How can a small helical protein cover a surface where aromatic rings and methionines lie among positively charged side chains? That is the chemical problem posed by this site on a bacterial TfoX N-terminal domain-containing protein, whose strands and loops face a 69-residue minibinder. All structures and binding effects described here are computed, not measured.

Target sequence: MRRPSAARGTLKSMRVTDGFRAFVLEQLSRVKAVRARAMFGGVGLYAGDLFFGIVAADTLYLKVDDSNRARYEAAGMKPFKPYAERAMTMSYYQVPAHVIEDADELAAWARASVRAAERARTQGPVRRRR

Starting binder: MDELEAEVLEFLREVPPEMDPEDSFDATFDYAAEVFLREGPDLSDEDAEEYFQSVMDRVAEQYFRYFRQ

This is the structural model for those sequences.
């Protein structure tokens, strides 16, 4: 098994240490039905079947919409940028360290992200099937 | 073509062309993640990481070709 060339158009290295992955999942234990799936050298986070978070490069990102964006921006957090060579960001914002370190606060932020993800799935302009 | 890739590209084709490019990639990525959880191959964590990354790299190439302004 050999990785393809790391030329342009390849997802940024998103390696996540086992320790950080375990820490994040422990801190999210207050959130109902959270599970992790290995993706792209990092971790995708689901609440049930609803994708709401990304762990990449030992950084936690959570889904944002208009309902919860302001507090990320006030903390100076930046959106996730999946490709170094392309001008593209996603609506997943870095979670501040003080939030990750407080499991009760993280749970509140994560629940808001789950609600944002629910809205995106049900009210988005493209119908999601299956 | 890979089954996950085919599903995600079909979704991308249905995205309204006037949709903000970042919003459209968000929606496409979120959909890919949902399909991956539901229908993705039963692979080790290491192989699953490579698999999902390779699919999304190919989808992103199509996305940039389709929505690049």
């Amino acid at each position: 098994m050999r990785r393809p060339s790391a030329a342009r158009g390849t997802l940024k290295s998103m390696r996540v240490t086992d320790g950080f992955r375990a820490f994040v999942l422990e801190q999210l234990s207050r959130v109902k039905a959270v599970r992790a799936r290995a993706m792209f050298g990092g971790v995708g986070l689901y609440a049930g079947d609803l994708f709401f978070g990304i762990v990449a490069a030992d950084t936690l990102y959570l889904k944002v919409d208009d309902s919860n964006r302001a507090r990320y921006e006030a903390a100076g957090m930046k959106p996730f940028k999946p490709y170094a060579e392309r001008a593209m960001t996603m609506s997943y914002y870095q979670v501040p360290a003080h939030v990750i370190e407080d499991a009760d606060e993280l749970a509140a932020w994560a629940r808001a992200s789950v609600r944002a993800a629910e809205r995106a799935r049900t009210q988005g302009p493209v119908r999601r099937r299956r | 073509m890979d089954e996950l890739e085919a599903e995600v590209l079909e979704f991308l084709r249905e995205v309204p062309p006037e949709m903000d490019p970042e919003d459209s990639f968000d929606a496409t990525f979120d959909y890919a993640a949902e399909v991956f959880l539901r229908e993705g191959p039963d692979l080790s964590d290491e192989d699953a990481e490579e698999y999902f990354q390779s699919v999304m790299d190919r989808v992103a190439e199509q996305y940039f070709r389709y929505f690049r302004q």

Every edit is made to the binder, always on the incumbent, meaning the best design so far.

## Trial 1

Problem: What does E49N do in helix 3?

Solution: It scores about level with the start, which remains the incumbent. The shorter, neutral amide gives up packing on target F40 but hydrogen-bonds to the backbone of target M39 and G41, perhaps an even trade.

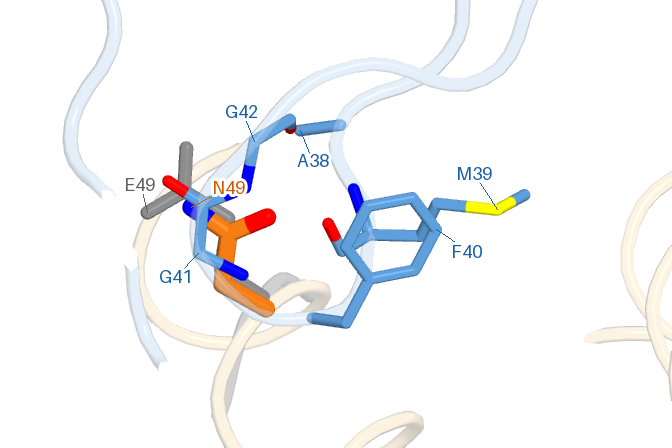
E49N is shown with target A38 through G42, with the old side chain gray, the new one orange and target residues blue. Each close-up shows one of several predicted models, with close polar atoms joined by dashes; the discussion ignores those that don't recur across predictions.

## Trial 2

Problem: How does D26E+E49N fare?

Solution: Predicted binding is stronger, and both edits are carried forward. In helix 2, the longer E26 keeps contact with target M90 and S91, adds packing on Y92 and forms a salt bridge with K63. Since E49N alone changes little, this extra reach probably explains the gain, although D26E is not tested alone.

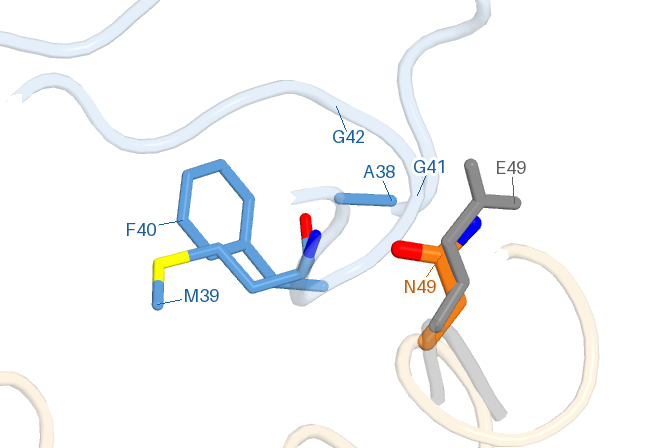
E49N appears beside target M39, F40 and G41.

## Trial 3

Problem: What follows from the charge reversal E34K in helix 2?

Solution: The variant scores far below the incumbent and cannot be placed reliably on the target. Binder E34 forms a salt bridge with target R121, so lysine plausibly turns attraction into repulsion.

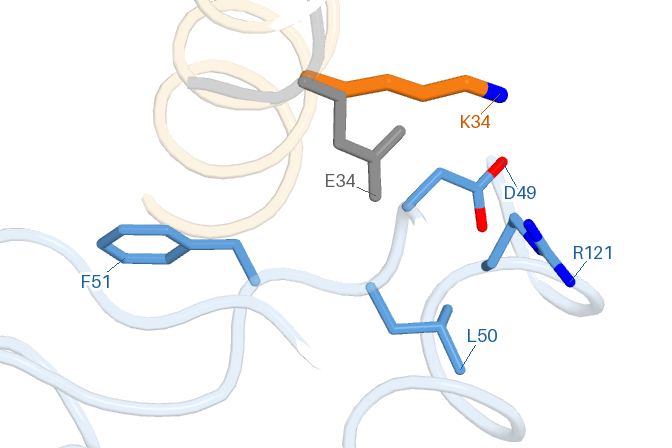
E34K is drawn with target D49, F51 and R121.

## Trial 4

Problem: How does A33I, also in helix 2, affect the design?

Solution: Predicted binding is much weaker, with no dependable bound arrangement. Binder A33 sits against target Y46 and F51 while its backbone hydrogen-bonds to Y46. A branched isoleucine may be too bulky for so close an approach.

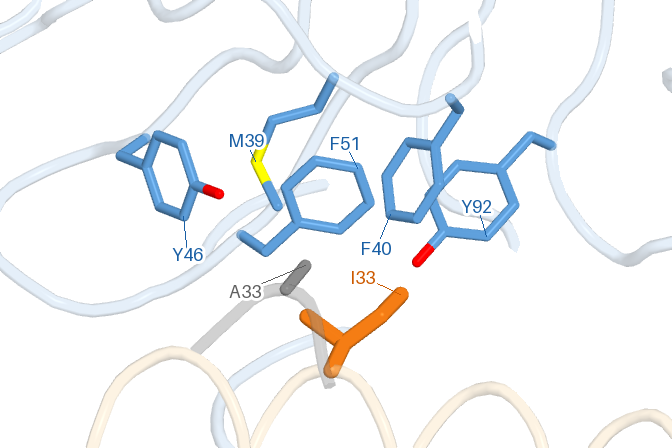
A33I is shown among target M39, Y46 and F51.

## Trial 5

Problem: What happens with L37D, farther along helix 2?

Solution: It is expected to be a weaker binder. Leucine rests on target R35, Y46 and D49. Aspartate keeps the Y46 contact and forms salt bridges with target R35 and R37, while binder A33 loses its packing on Y46. The new charge pairs apparently do not repay the lost nonpolar contact.

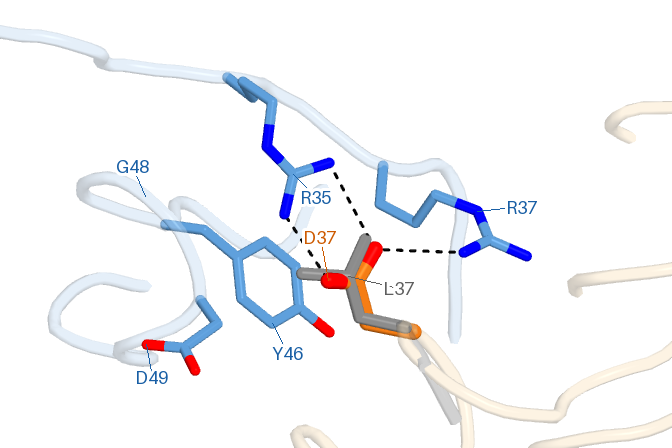
L37D appears with target R35, R37, Y46 and D49.

## Trial 6

Problem: Where does D30M+F64Y stand against the incumbent?

Solution: It scores far below, and its placement is uncertain. In the incumbent, D30 forms a salt bridge with target K63 and a hydrogen bond with Y92, while F64 in helix 3 lies against target Y83, R86 and M88. Losing the acid is a plausible cost, but the added hydroxyl could also contribute.

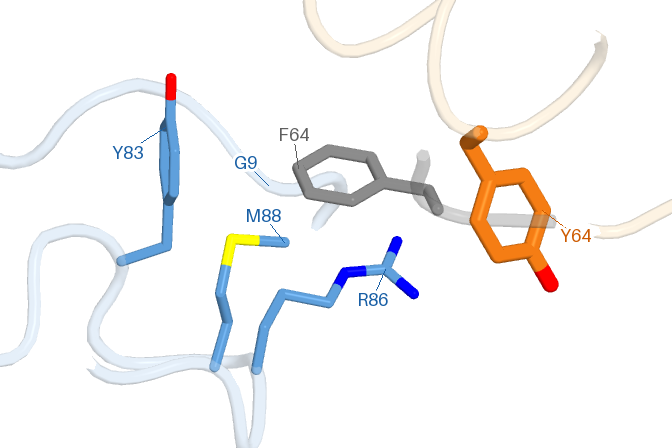
F64Y, overlaid on the earlier design's pose, is shown with target Y83, R86 and M88.

## Trial 7

Problem: What is the effect of L37E?

Solution: Predicted binding is weaker. Like aspartate, glutamate pairs with target R35 and R37 and touches Y46, but lacks leucine's packing on R35 and D49. Two acids of different length falling short suggests that this position prefers a hydrophobic side chain.

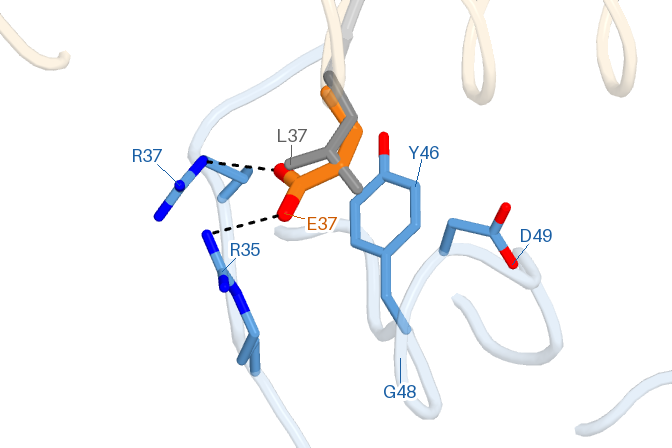
L37E is drawn beside target R35, R37, Y46 and D49.

## Trial 8

Problem: How does A33M+D45F compare?

Solution: The pair is expected to be a much weaker binder. M33 keeps alanine's contacts and adds target M39, while F45 in helix 3 touches target A38 as aspartate does. Elsewhere, binder F36 loses target M39, and binder M56 loses its backbone hydrogen bond to target Y83. Crowding at position 33 would fit the A33I result, though neither edit is isolated.

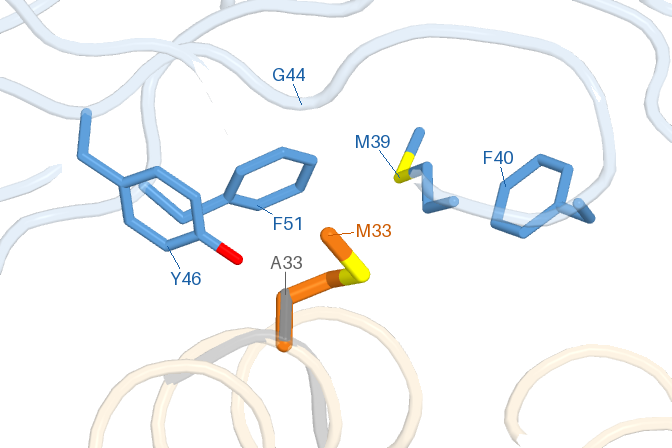
A33M appears among target M39, Y46 and F51.

## Trial 9

Problem: What comes of F29L+A33D in helix 2?

Solution: It scores far below the incumbent, and no trustworthy complex emerges. Binder F29 nestles against target F40, F51 and M90, and A33 against target Y46 and F51. Removing the ring, burying a charge, or both could disrupt this hydrophobic patch.

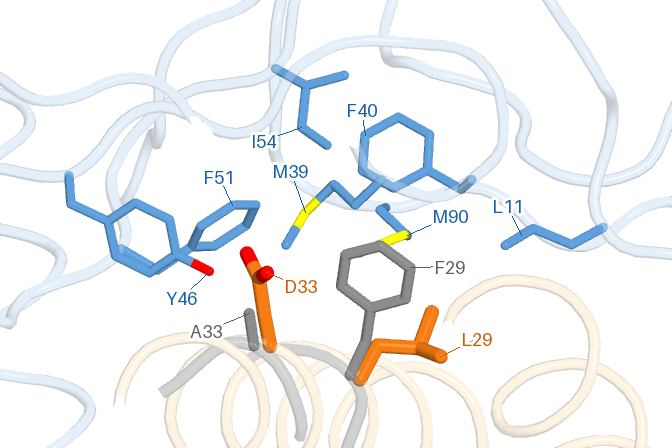
F29L+A33D, overlaid on the earlier design's pose, is shown with target F40, Y46, F51 and M90.

## Trial 10

Problem: What does adding a hydroxyl through F29Y do?

Solution: Predicted binding is far weaker. The ring still meets target F40, F51 and M90, and binder L37 loses contact with target R35, which hardly explains so large a drop. One possibility is the cost of burying a hydroxyl without a hydrogen-bond partner.

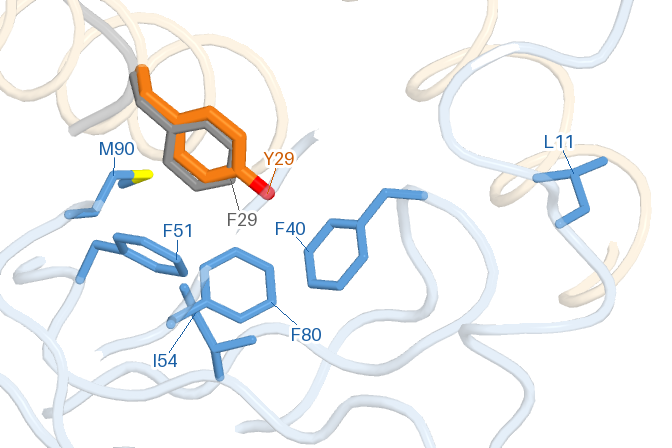
F29Y is drawn with target F40, F51, I54 and M90.

## Trial 11

Problem: How does Q53F in helix 3 fare?

Solution: It scores below the incumbent. Both side chains touch target L11, but only glutamine hydrogen-bonds to its backbone, and losing that bond is the likely cost.

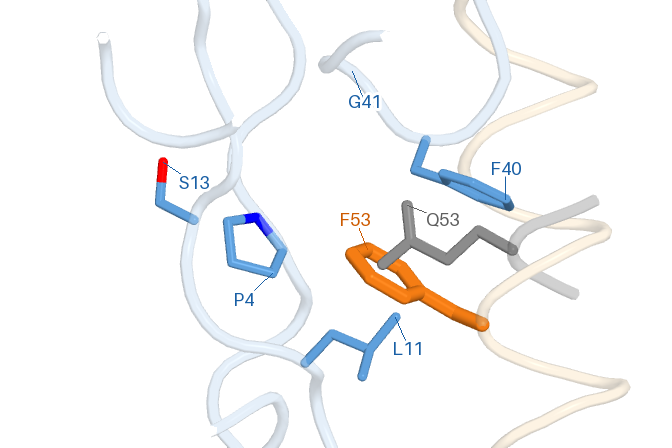
Q53F appears beside target L11, S13 and F40.

## Trial 12

Problem: What changes with E61W, later in helix 3?

Solution: This variant is expected to be a weaker binder. Glutamate only grazes target R8, whereas tryptophan leans on target P4. Meanwhile, binder V15 and F36 lose their contacts with target V126 and M39 respectively, so the large ring may shift the overall fit.

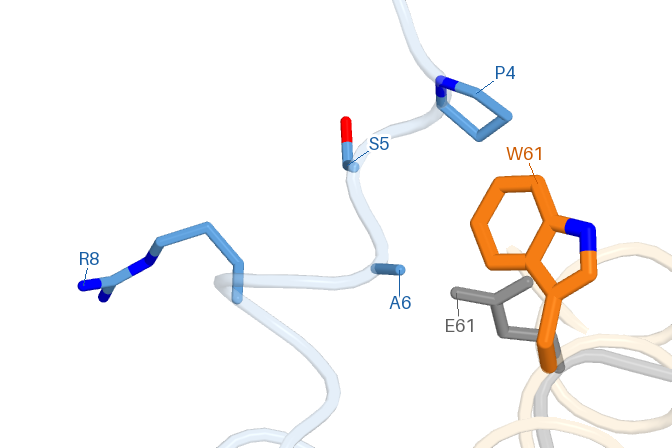
E61W is shown near target P4 and R8.

## Trial 13

Problem: What is the result of E26H?

Solution: It scores far below the incumbent. Histidine retains the contacts with target M90, S91 and Y92, but the salt bridge to K63 becomes a hydrogen bond. Binder D30 gains packing on target Y92, and A33 loses it on target Y46. With local packing preserved, the negative charge seems to be what matters.

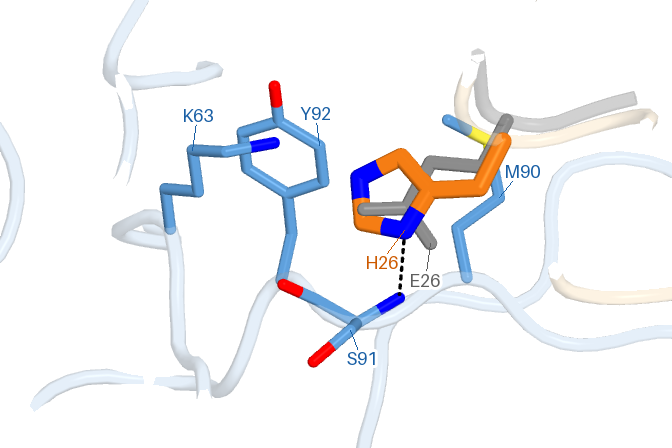
E26H is drawn with target K63, M90, S91 and Y92.

## Trial 14

Problem: How does the design respond to E22K+E34P?

Solution: Predicted binding is much weaker, and the binding mode is unresolved. Binder E22 touches target M88 and hydrogen-bonds to the T89 backbone, while E34 pairs with target R121. Both acids disappear, and proline may also distort helix 2, but these effects cannot be separated.

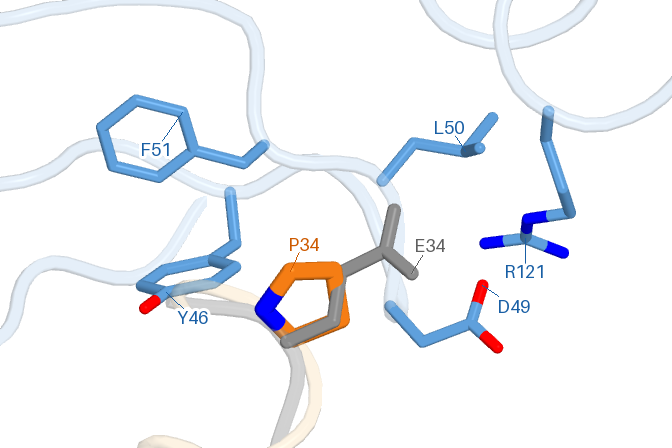
E34P appears with target Y46, F51 and R121.

## Trial 15

Problem: What does E14K+M19S do in helix 1 and the following loop?

Solution: Predicted binding is essentially unchanged, so the incumbent stays. Position 14 trades a faint contact with target V126 for packing on P125, while position 19 trades packing on P125 for a hydrogen bond to the V126 backbone. Other contacts come and go, and the changes may simply cancel.

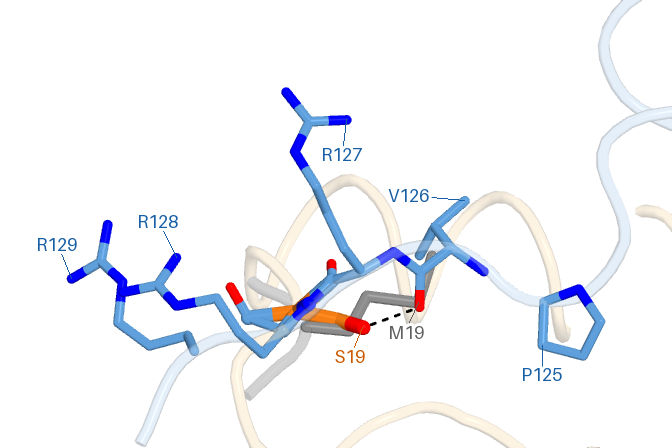
M19S is shown beside target P125 through R129.

## Trial 16

Problem: Where does E7N+F52R land?

Solution: It scores far below the incumbent, without a convincing docked structure. Binder E7 in helix 1 has no lasting target contact, whereas F52 in helix 3 covers target M39 and F40. Placing a charge on that nonpolar pair is the likelier cause, though E7N is not ruled out.

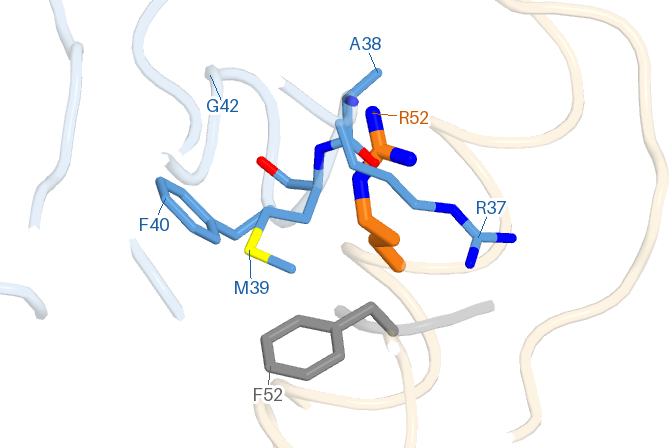
F52R, overlaid on the earlier design's pose, is drawn with target R37, M39 and F40.

## Trial 17

Problem: What follows from F36L in helix 2?

Solution: It is expected to be a stronger binder and becomes the incumbent. Leucine still lies against target R37 and M39, although this position's backbone hydrogen bond to R37 is lost. The backbone of binder L43 now bonds to R37, F29 reaches target I54, and N49 gains a bond to the target F40 backbone while leaving A38. The smaller side chain may let its neighbours settle closer.

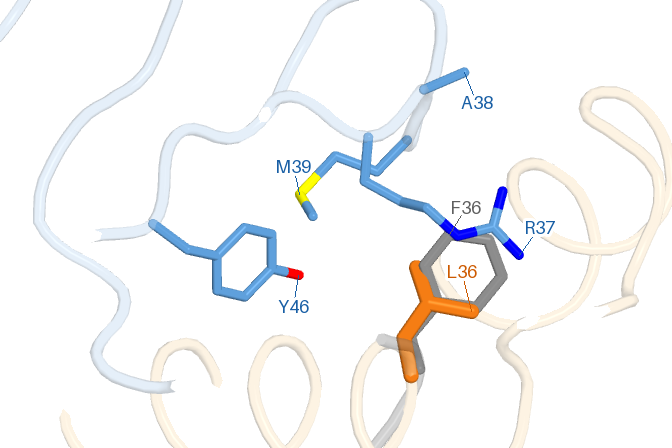
F36L appears with target R37, M39 and Y46.

## What this target wants

The best design overall is D26E+E49N+F36L, which scores far above the start and has a confidently predicted interface.

Final binder: MDELEAEVLEFLREVPPEMDPEDSFEATFDYAAEVLLREGPDLSDEDANEYFQSVMDRVAEQYFRYFRQ

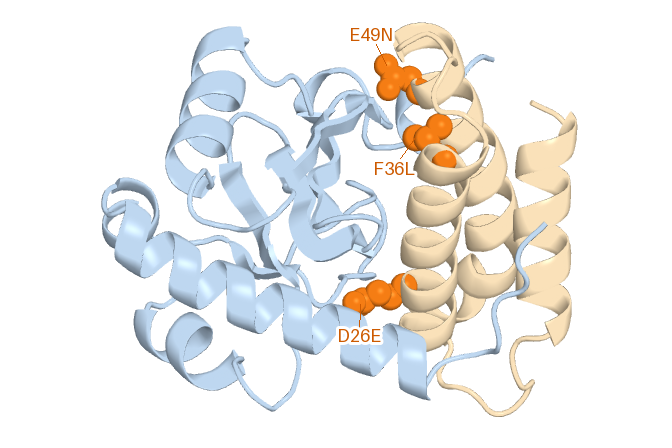
The final complex shows the target in pale blue, the binder in pale orange and the side chains that differ from the start as orange spheres.

The predictions favor a closely fitted hydrophobic centre against target M39, F40, Y46 and F51. On the binder, that means phenylalanine at 29, a small alanine at 33, leucines at 36 and 37, and probably phenylalanine at 52.

Around this centre, they favor specific polar partners: glutamate at 26 for target K63, glutamate at 34 for target R121, probably aspartate at 30 for target K63 and Y92, and a hydrogen-bonding glutamine at 53. Positions 14, 19 and 49 appear more tolerant.

They disfavor a hydroxyl on the ring at 29, bulk at 33, histidine at 26, positive charge at 34, and large aromatics at 53 or 61. Acids at 37 also score below leucine despite forming salt bridges, so each new contact should be weighed against the packing it replaces.